The site on the leucine-responsive regulatory protein from Euryarchaeota poses a mixed chemical problem. A helix bearing both basic and nonpolar side chains runs into a loop and then a strand, so a binder has to accommodate charge, hydrocarbon surface and exposed polar backbone within a short stretch. The binder here is a nanobody (VHH).

Target sequence: MDEIDDAILRELQKDGRMSMAELGSMLGIAPSTVFKRIEKLKNAGILERFTIVINQKCFEHTLVAFLNVRVHPDGKPEVEEFMRSLPSILELYEVLEPGDFFVKVRVQNISELKRSVLVPLSGLPGVRDIQTIISVRKVKEQT

Starting nanobody: EVQLVESGGGLVQAGGSLRLSCVASGISLDGNVNAWYRQPPGNERDWVATILDEDLAYADSVKGRFTVSRDNAKNTLYLQMNSLEPEDTATYYCWDRRARIWGQGTLVTVSS

Backbone model:
């Protein structure tokens, strides 16, 4: 990845709708070159997808929680698969100590967190322990 | 000896109801996590419902039709199954987290 690729990525992070012509003009290169560079970045897996950033205030009454889920070794695949299936889980990481999984969850309230995530997970034979951290305020999130 | 024994399974027509029981011996269910699972013929065991104190959770496929409850005086976990469908046909197992044990299972067959 060179300086041109880096500049393309930076500009697309600011405005994902920039055209090949606009990027080319800004960077002093042909639009066809910009297109080829973007295709290369996509094929290499460096540019994964385009998305939007939504002001989370439009989802009033949502609650974000983080879970550290520790599992018994023989139950790890079952617990992972179960968590993959839960729509309220936004991020799921396999981590080293002190836990096995680190999970970001978004739900409407504490009751939903319990019913849709915590209680179902607690009932899985593979789960040893769940530590829950409730987010009070999102100070910064950068995509 | 710690043991879970399910009962109440049987043959029922679609739209019918059954109540399953899981009697625990050698352990107390009070303050514990208990769950119901089911294993459809030829398939893996699927989660149905979990109870932790007063908190209940259900699989989407059974919400509104099944109710899990526990009678601590009888040391018994229950699953009330209403509006049964042929897809509910399975062997039903209870699970106790503290002892990490299963019951033997009780077969429920729902005919159309």
């Amino acid at each position: 990845m060179d300086e041109i690729d880096d500049a393309i990525l930076r500009e697309l992070q600011k405005d994902g709708r920039m055209s090949m012509a606009e990027l080319g003009s800004m960077l002093g290169i042909a639009p066809s070159t910009v297109f080829k560079r973007i295709e290369k970045l996509k094929n290499a897996g460096i540019l994964e997808r385009f998305t939007i950033v939504i002001n989370q205030k439009c989802f009033e009454h949502t609650l974000v929680a983080f879970l550290n889920v520790r599992v018994h070794p023989d139950g790890k695949p079952e617990v992972e698969e179960f968590m993959r299936s839960l729509p309220s889980i936004l991020e799921l990481y396999e981590v080293l100590e002190p836990g096995d999984f680190f999970v970001k969850v978004r739900v409407q309230n504490i009751s939903e967190l319990k019913r849709s995530v915590l209680v179902p997970l607690s009932g899985l034979p593979g789960v040893r322990d769940i530590q829950t951290i409730i987010s009070v305020r999102k100070v910064k999130e950068q995509t | 000896e710690v043991q879970l024994v399910e009962s109440g399974g049987g043959l029922v027509q679609a739209g019918g109801s059954l109540r399953l029981s899981c009697v625990a011996s050698g352990i107390s269910l009070d303050g514990n996590v208990n769950a119901w699972y089911r294993q459809p013929p030829g398939n893996e065991r699927d989660w149905v419902a979990t109870i932790l104190d007063e908190d209940l959770a259900y699989a989407d496929s059974v919400k509104g039709r099944f109710t899990v409850s526990r009678d601590n005086a009888k040391n018994t976990l229950y699953l009330q199954m209403n509006s049964l469908e042929p897809e509910d046909t399975a062997t039903y197992y209870c699970w106790d987290r503290r002892a990490r044990i299963w019951g033997q299972g009780t077969l429920v067959t729902v005919s159309s």

All structures and effects described here are computed, by predicting each complex and assessing its interface, and none is measured. Residues are numbered sequentially along each chain, without an antibody numbering scheme. Each variant is made from and compared with the baseline, the best design so far.

At the start, the nanobody's framework supplies much of the interface: Trp47 lies against target Phe82 and Pro120, Trp102 meets target Pro125, and Tyr37 hydrogen-bonds to the backbone of target Gly123. Of the binding loops, CDR1 and CDR2 face the helix, while CDR3 reaches the loop and strand.

The first variant is R97W, in CDR3, where the arginine hydrogen-bonds to the backbone of target Arg128. Predicted affinity decreases sharply. The variant has no reliable bound arrangement, so its contacts cannot be read. A rigid indole is probably a poor substitute for a flexible side chain tipped with hydrogen-bond donors.

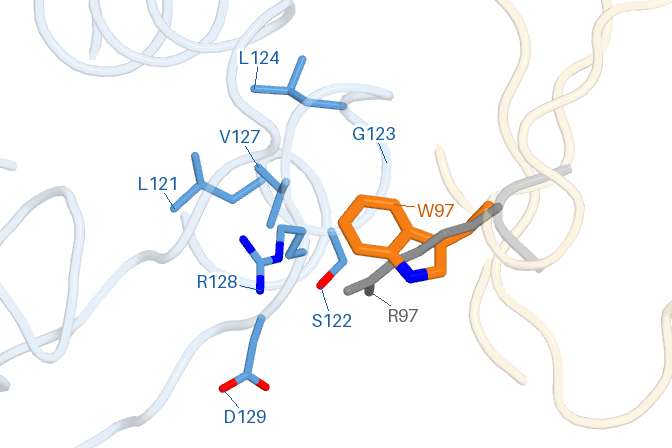
R97W overlaid on the baseline pose near target Ser122, Val127 and Arg128, with the old side chain in gray, the new one in orange and target residues in blue. The close-ups each come from a single predicted structure, whose polar contacts are dashed; the text goes by what most predictions agree on, which may be fewer bonds.

A57F puts a benzene ring on a CDR2 alanine that rests against target Val119 and Pro120. This is expected to reduce affinity greatly, and the nanobody's placement becomes uncertain. Although those target residues are nonpolar, there may be too little room beside them for a ring.

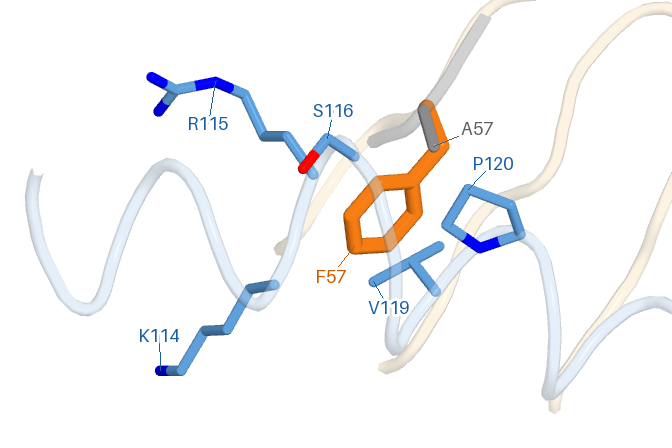
A57F superimposed on the baseline pose beside target Arg115, Val119 and Pro120.

L56A shortens the adjacent CDR2 leucine, which only grazes target Arg115 and Val119. Predicted affinity increases, and L56A joins the baseline. Ala56 keeps just a faint contact with Val119, so direct contacts do not explain the gain. Removing bulk may let the loop settle differently: binder Asp55 now lies against target Arg115 instead of pairing with Lys114, and binder Arg97 also engages target Ser122.

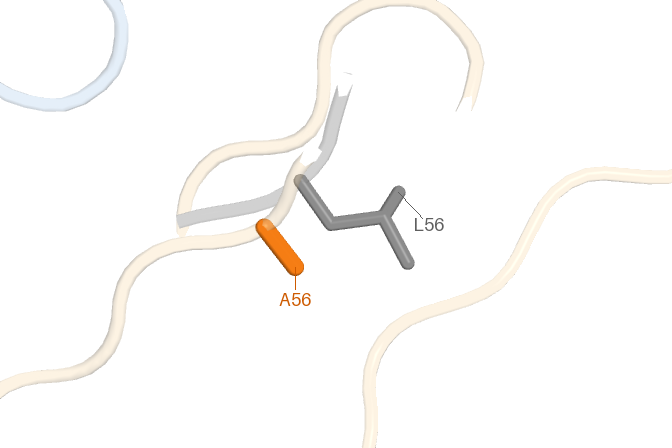
L56A in close-up, with no target residue near enough to be drawn.

R97Y replaces the arginine that now rests on target Ser122 and hydrogen-bonds to the backbone of Ser122 and Arg128. The result is a large decrease in predicted affinity, with no dependable model of the complex. Tyrosine can donate a hydrogen bond, but its lone hydroxyl seems unable to span backbone sites as a guanidinium group can.

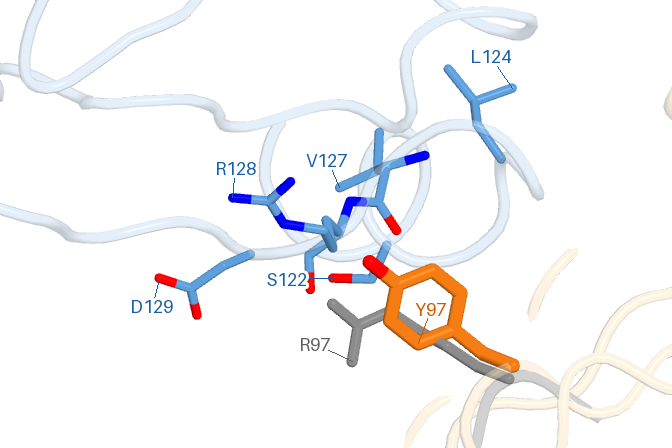
R97Y placed on the baseline pose, with target Ser122, Val127 and Arg128.

T50K and D55L change CDR2 together. Thr50 sits against target Val119 and Gly123, and Asp55 against target Arg115. The pair is expected to reduce affinity severely, and no convincing binding mode emerges. A long, charged lysine may fit badly where threonine approaches the helix, but the effects of the two mutations cannot be separated.

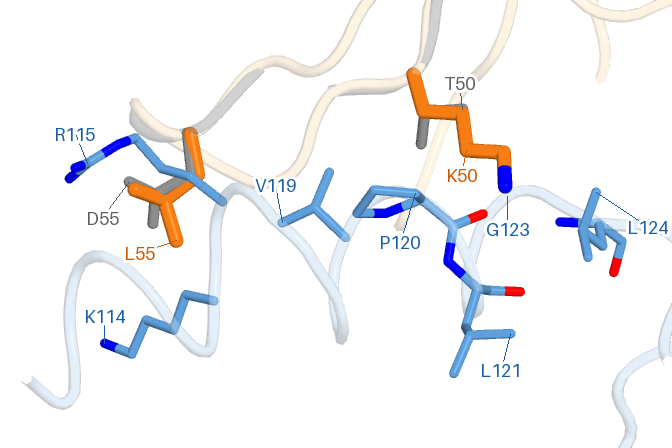
T50K and D55L overlaid on the baseline pose near target Lys114, Arg115, Val119 and Gly123.

D55K, made alone, reverses the charge of the aspartate lying against target Arg115. Predicted affinity decreases steeply. The bound geometry is unresolved, though repulsion is a reasonable inference, since the mutation brings a positive charge toward target Lys114 and Arg115.

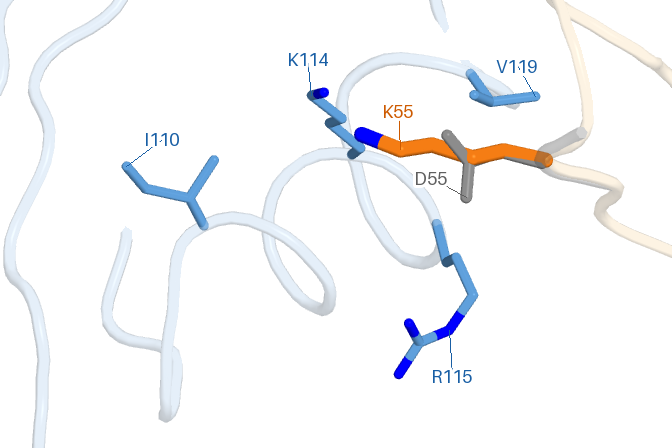
D55K shown on the baseline pose with target Lys114, Arg115 and Val119.

T50H and A57I enlarge two small CDR2 residues, the threonine on target Val119 and Gly123 and the alanine on target Pro120. Together they are expected to reduce affinity by a wide margin, and the complex cannot be modelled with confidence. Crowding against the helix would fit the earlier results at both positions, although either mutation could be responsible.

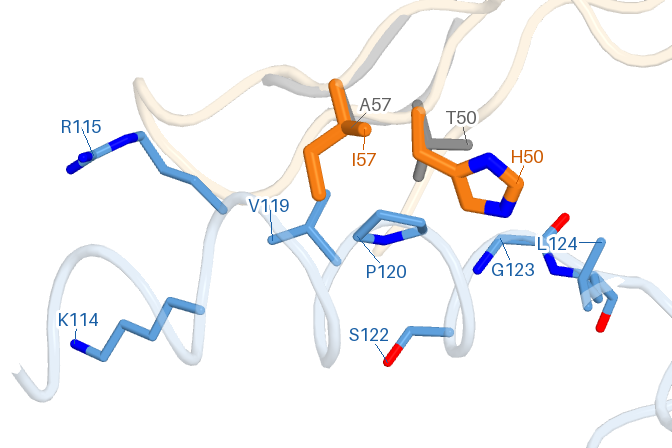
T50H and A57I superimposed on the baseline pose beside target Val119, Pro120 and Gly123.

R97P exchanges the CDR3 arginine, bonded to the backbone of target Ser122 and Arg128, for proline. Predicted affinity decreases markedly, leaving no trustworthy contacts to inspect. Proline has no hydrogen-bond donor and restricts its own backbone, so it probably removes those bonds and may also distort the loop.

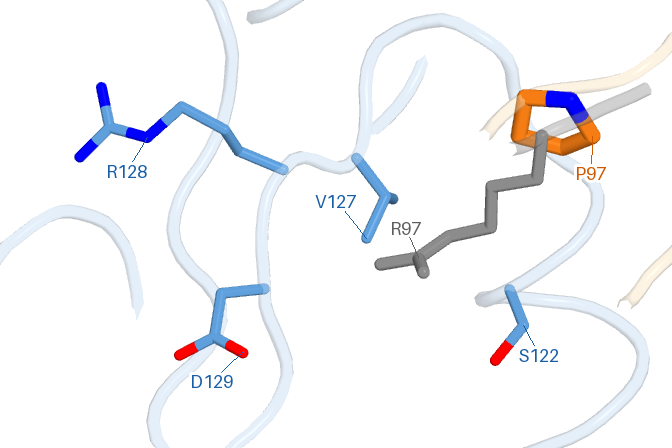
R97P placed on the baseline pose near target Ser122, Val127 and Arg128.

L52Y and W95F alter two loops at once. In CDR2, Leu52 brushes target Val119, while in CDR3, Trp95 covers target Gly123 and Pro125. This variant is expected to reduce affinity. Tyr52 makes only a glancing contact with target Ser122, and Phe95 keeps Pro125 but gives up Gly123. Elsewhere, binder Arg100 gains a salt bridge with target Asp74, while binder Arg97 loses its bond to the backbone of target Arg128. The lost packing and hydrogen bond may outweigh the new ion pair, though neither mutation can be blamed individually.

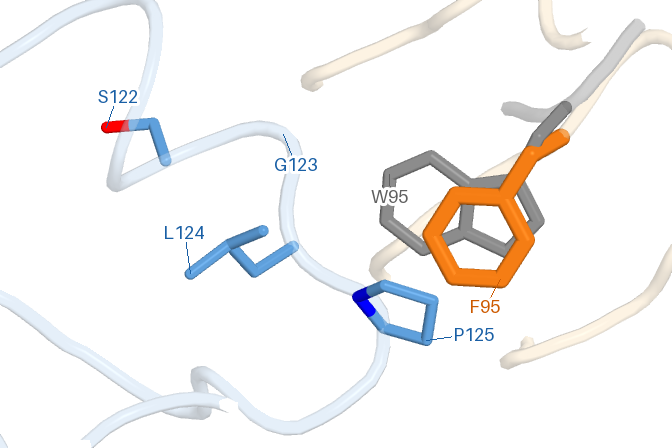
W95F beside target Ser122, Gly123, Leu124 and Pro125.

A57L and R97F introduce hydrophobic groups in place of the alanine touching target Pro120 and the arginine bonded to the backbone of target Ser122 and Arg128. There is a large decrease in predicted affinity, and the nanobody finds no well-defined position. Leucine may crowd the helix, and a phenyl ring cannot replace arginine's hydrogen bonds, but the share of each is unknown.

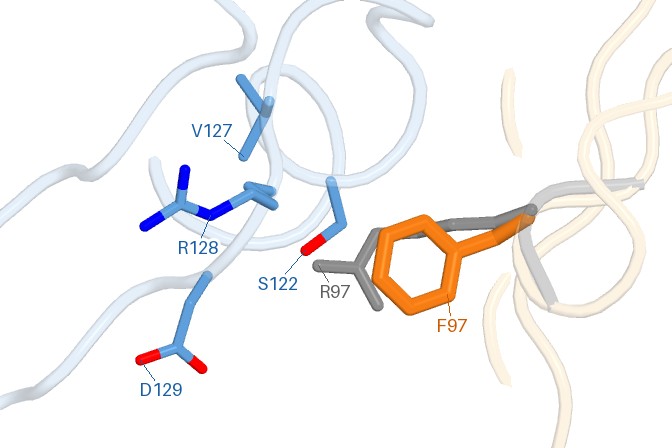
R97F overlaid on the baseline pose with target Ser122, Arg128 and Asp129.

A57G removes the methyl group from the CDR2 alanine that rests on target Pro120. The mutation is expected to enhance affinity and is carried forward with L56A. Gly57 only skims target Arg115, Val119 and Pro120, so the benefit probably comes from relieved crowding or extra backbone freedom, consistent with the losses in variants carrying larger residues here. In the new baseline, binder Asp55 again forms a salt bridge with target Lys114, and binder Arg97 adds a bond to the backbone of target Val127.

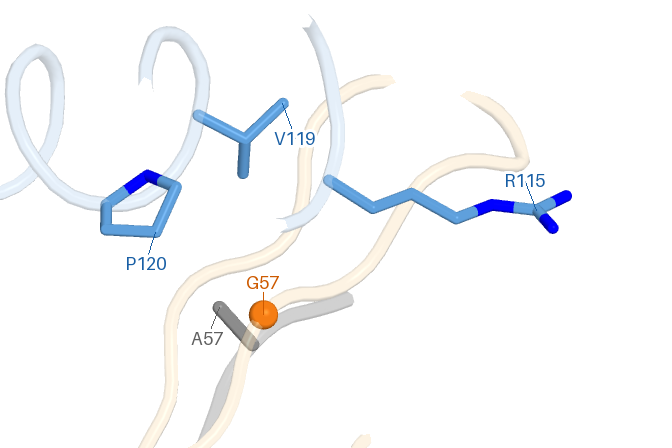
A57G next to target Arg115, Val119 and Pro120.

R97Q substitutes a neutral amide for the arginine that now bonds to the backbone of target Ser122, Val127 and Arg128. Predicted affinity decreases greatly, and the binding mode is left undefined. Polarity alone appears insufficient: glutamine can donate hydrogen bonds, but it lacks arginine's reach, charge and broad array of donors.

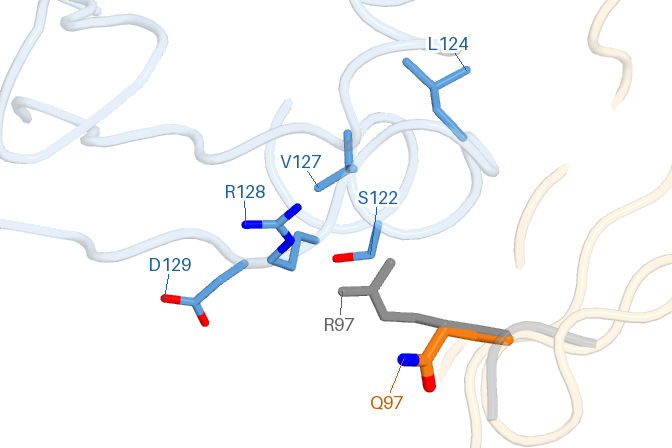
R97Q superimposed on the baseline pose near target Ser122, Val127 and Arg128.

A35L enlarges a CDR1 alanine that lies just within reach of target Gly123. This is expected to reduce affinity strongly. No reliable complex is available to show why, but leucine may prop apart surfaces that the target's glycine otherwise allows to meet closely.

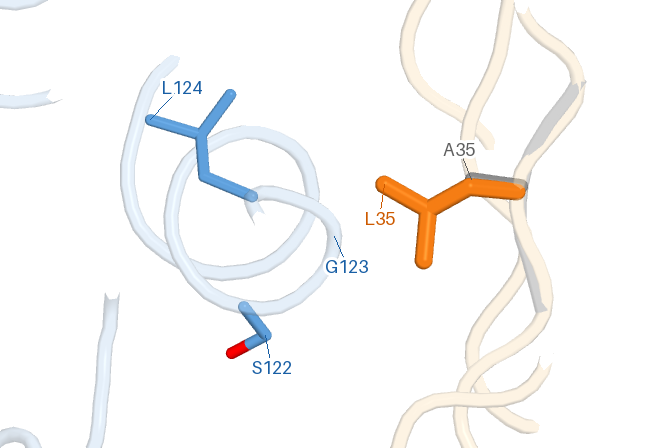
A35L shown on the baseline pose beside target Ser122, Gly123 and Leu124.

R97W is made again, now with L56A and A57G in place and the arginine bonded to the backbone of target Ser122, Val127 and Arg128. Predicted affinity once more decreases sharply, without a credible bound arrangement. The apparent need for arginine persists after the changes in CDR2.

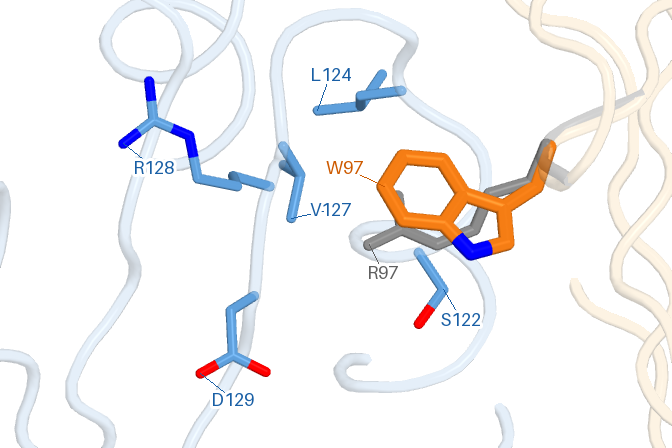
R97W overlaid on the current baseline pose with target Ser122, Val127 and Arg128.

L52Q and D55Y change the CDR2 leucine that brushes target Val119 and the aspartate that lies against target Lys114 in a salt bridge. Predicted affinity increases, and both mutations are kept. Gln52 makes fuller contact with Val119, while Tyr55 lies against target Ser111 and Lys114. An aromatic ring can rest along lysine's hydrocarbon stem, so added packing plausibly makes up for the lost salt bridge without the repulsion suspected for D55K. Neither mutation is tested alone, so the credit belongs to the pair.

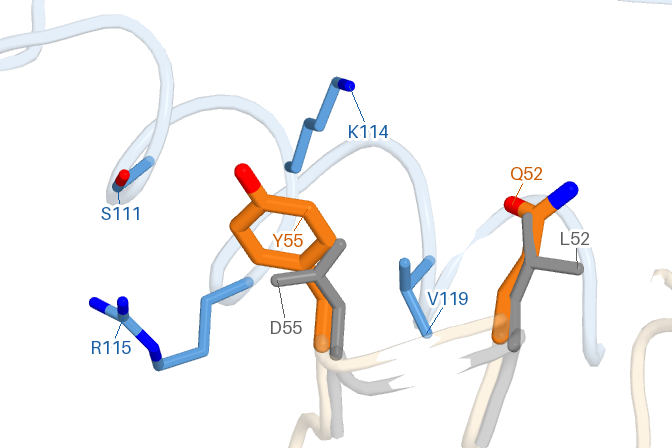
D55Y and L52Q with target Ser111, Lys114, Arg115 and Val119.

The best design overall carries L52Q, D55Y, L56A and A57G, all in CDR2. Its predicted affinity is far higher than that of the starting nanobody, and its interface is modelled with confidence.

Final nanobody: EVQLVESGGGLVQAGGSLRLSCVASGISLDGNVNAWYRQPPGNERDWVATIQDEYAGYADSVKGRFTVSRDNAKNTLYLQMNSLEPEDTATYYCWDRRARIWGQGTLVTVSS

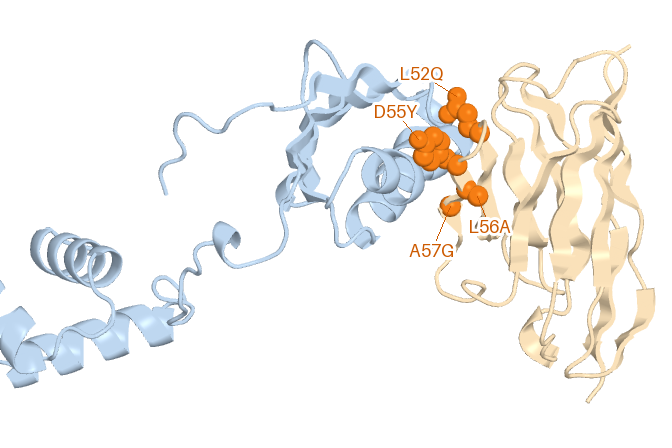
The whole final complex, with the target in pale blue, the nanobody in pale orange and the side chains that differ from the start as orange spheres.

For this target, the predictions favor a binder that combines backbone hydrogen bonds with close packing. Binder position 97 calls for arginine, which reaches the backbone of target Ser122, Val127 and Arg128. Binder Tyr37 bonds to the backbone of target Gly123, and binder Arg100 to target His72 and the backbone of Pro125. Broad aromatic surfaces cover the nonpolar patches, with binder Trp47 on target Phe82 and Pro120, and binder Trp95 and Trp102 on target Pro125, although none of these tryptophans is tested individually.

Along the helix, the predictions favor small binder residues at Ala35, Thr50, Ala56 and Gly57, together with the pairing of Gln52 against target Val119 and Tyr55 against target Ser111 and Lys114. They argue against added bulk at binder positions 35 and 57, and possibly 50, against a positive charge at 55, and against every replacement tried for Arg97.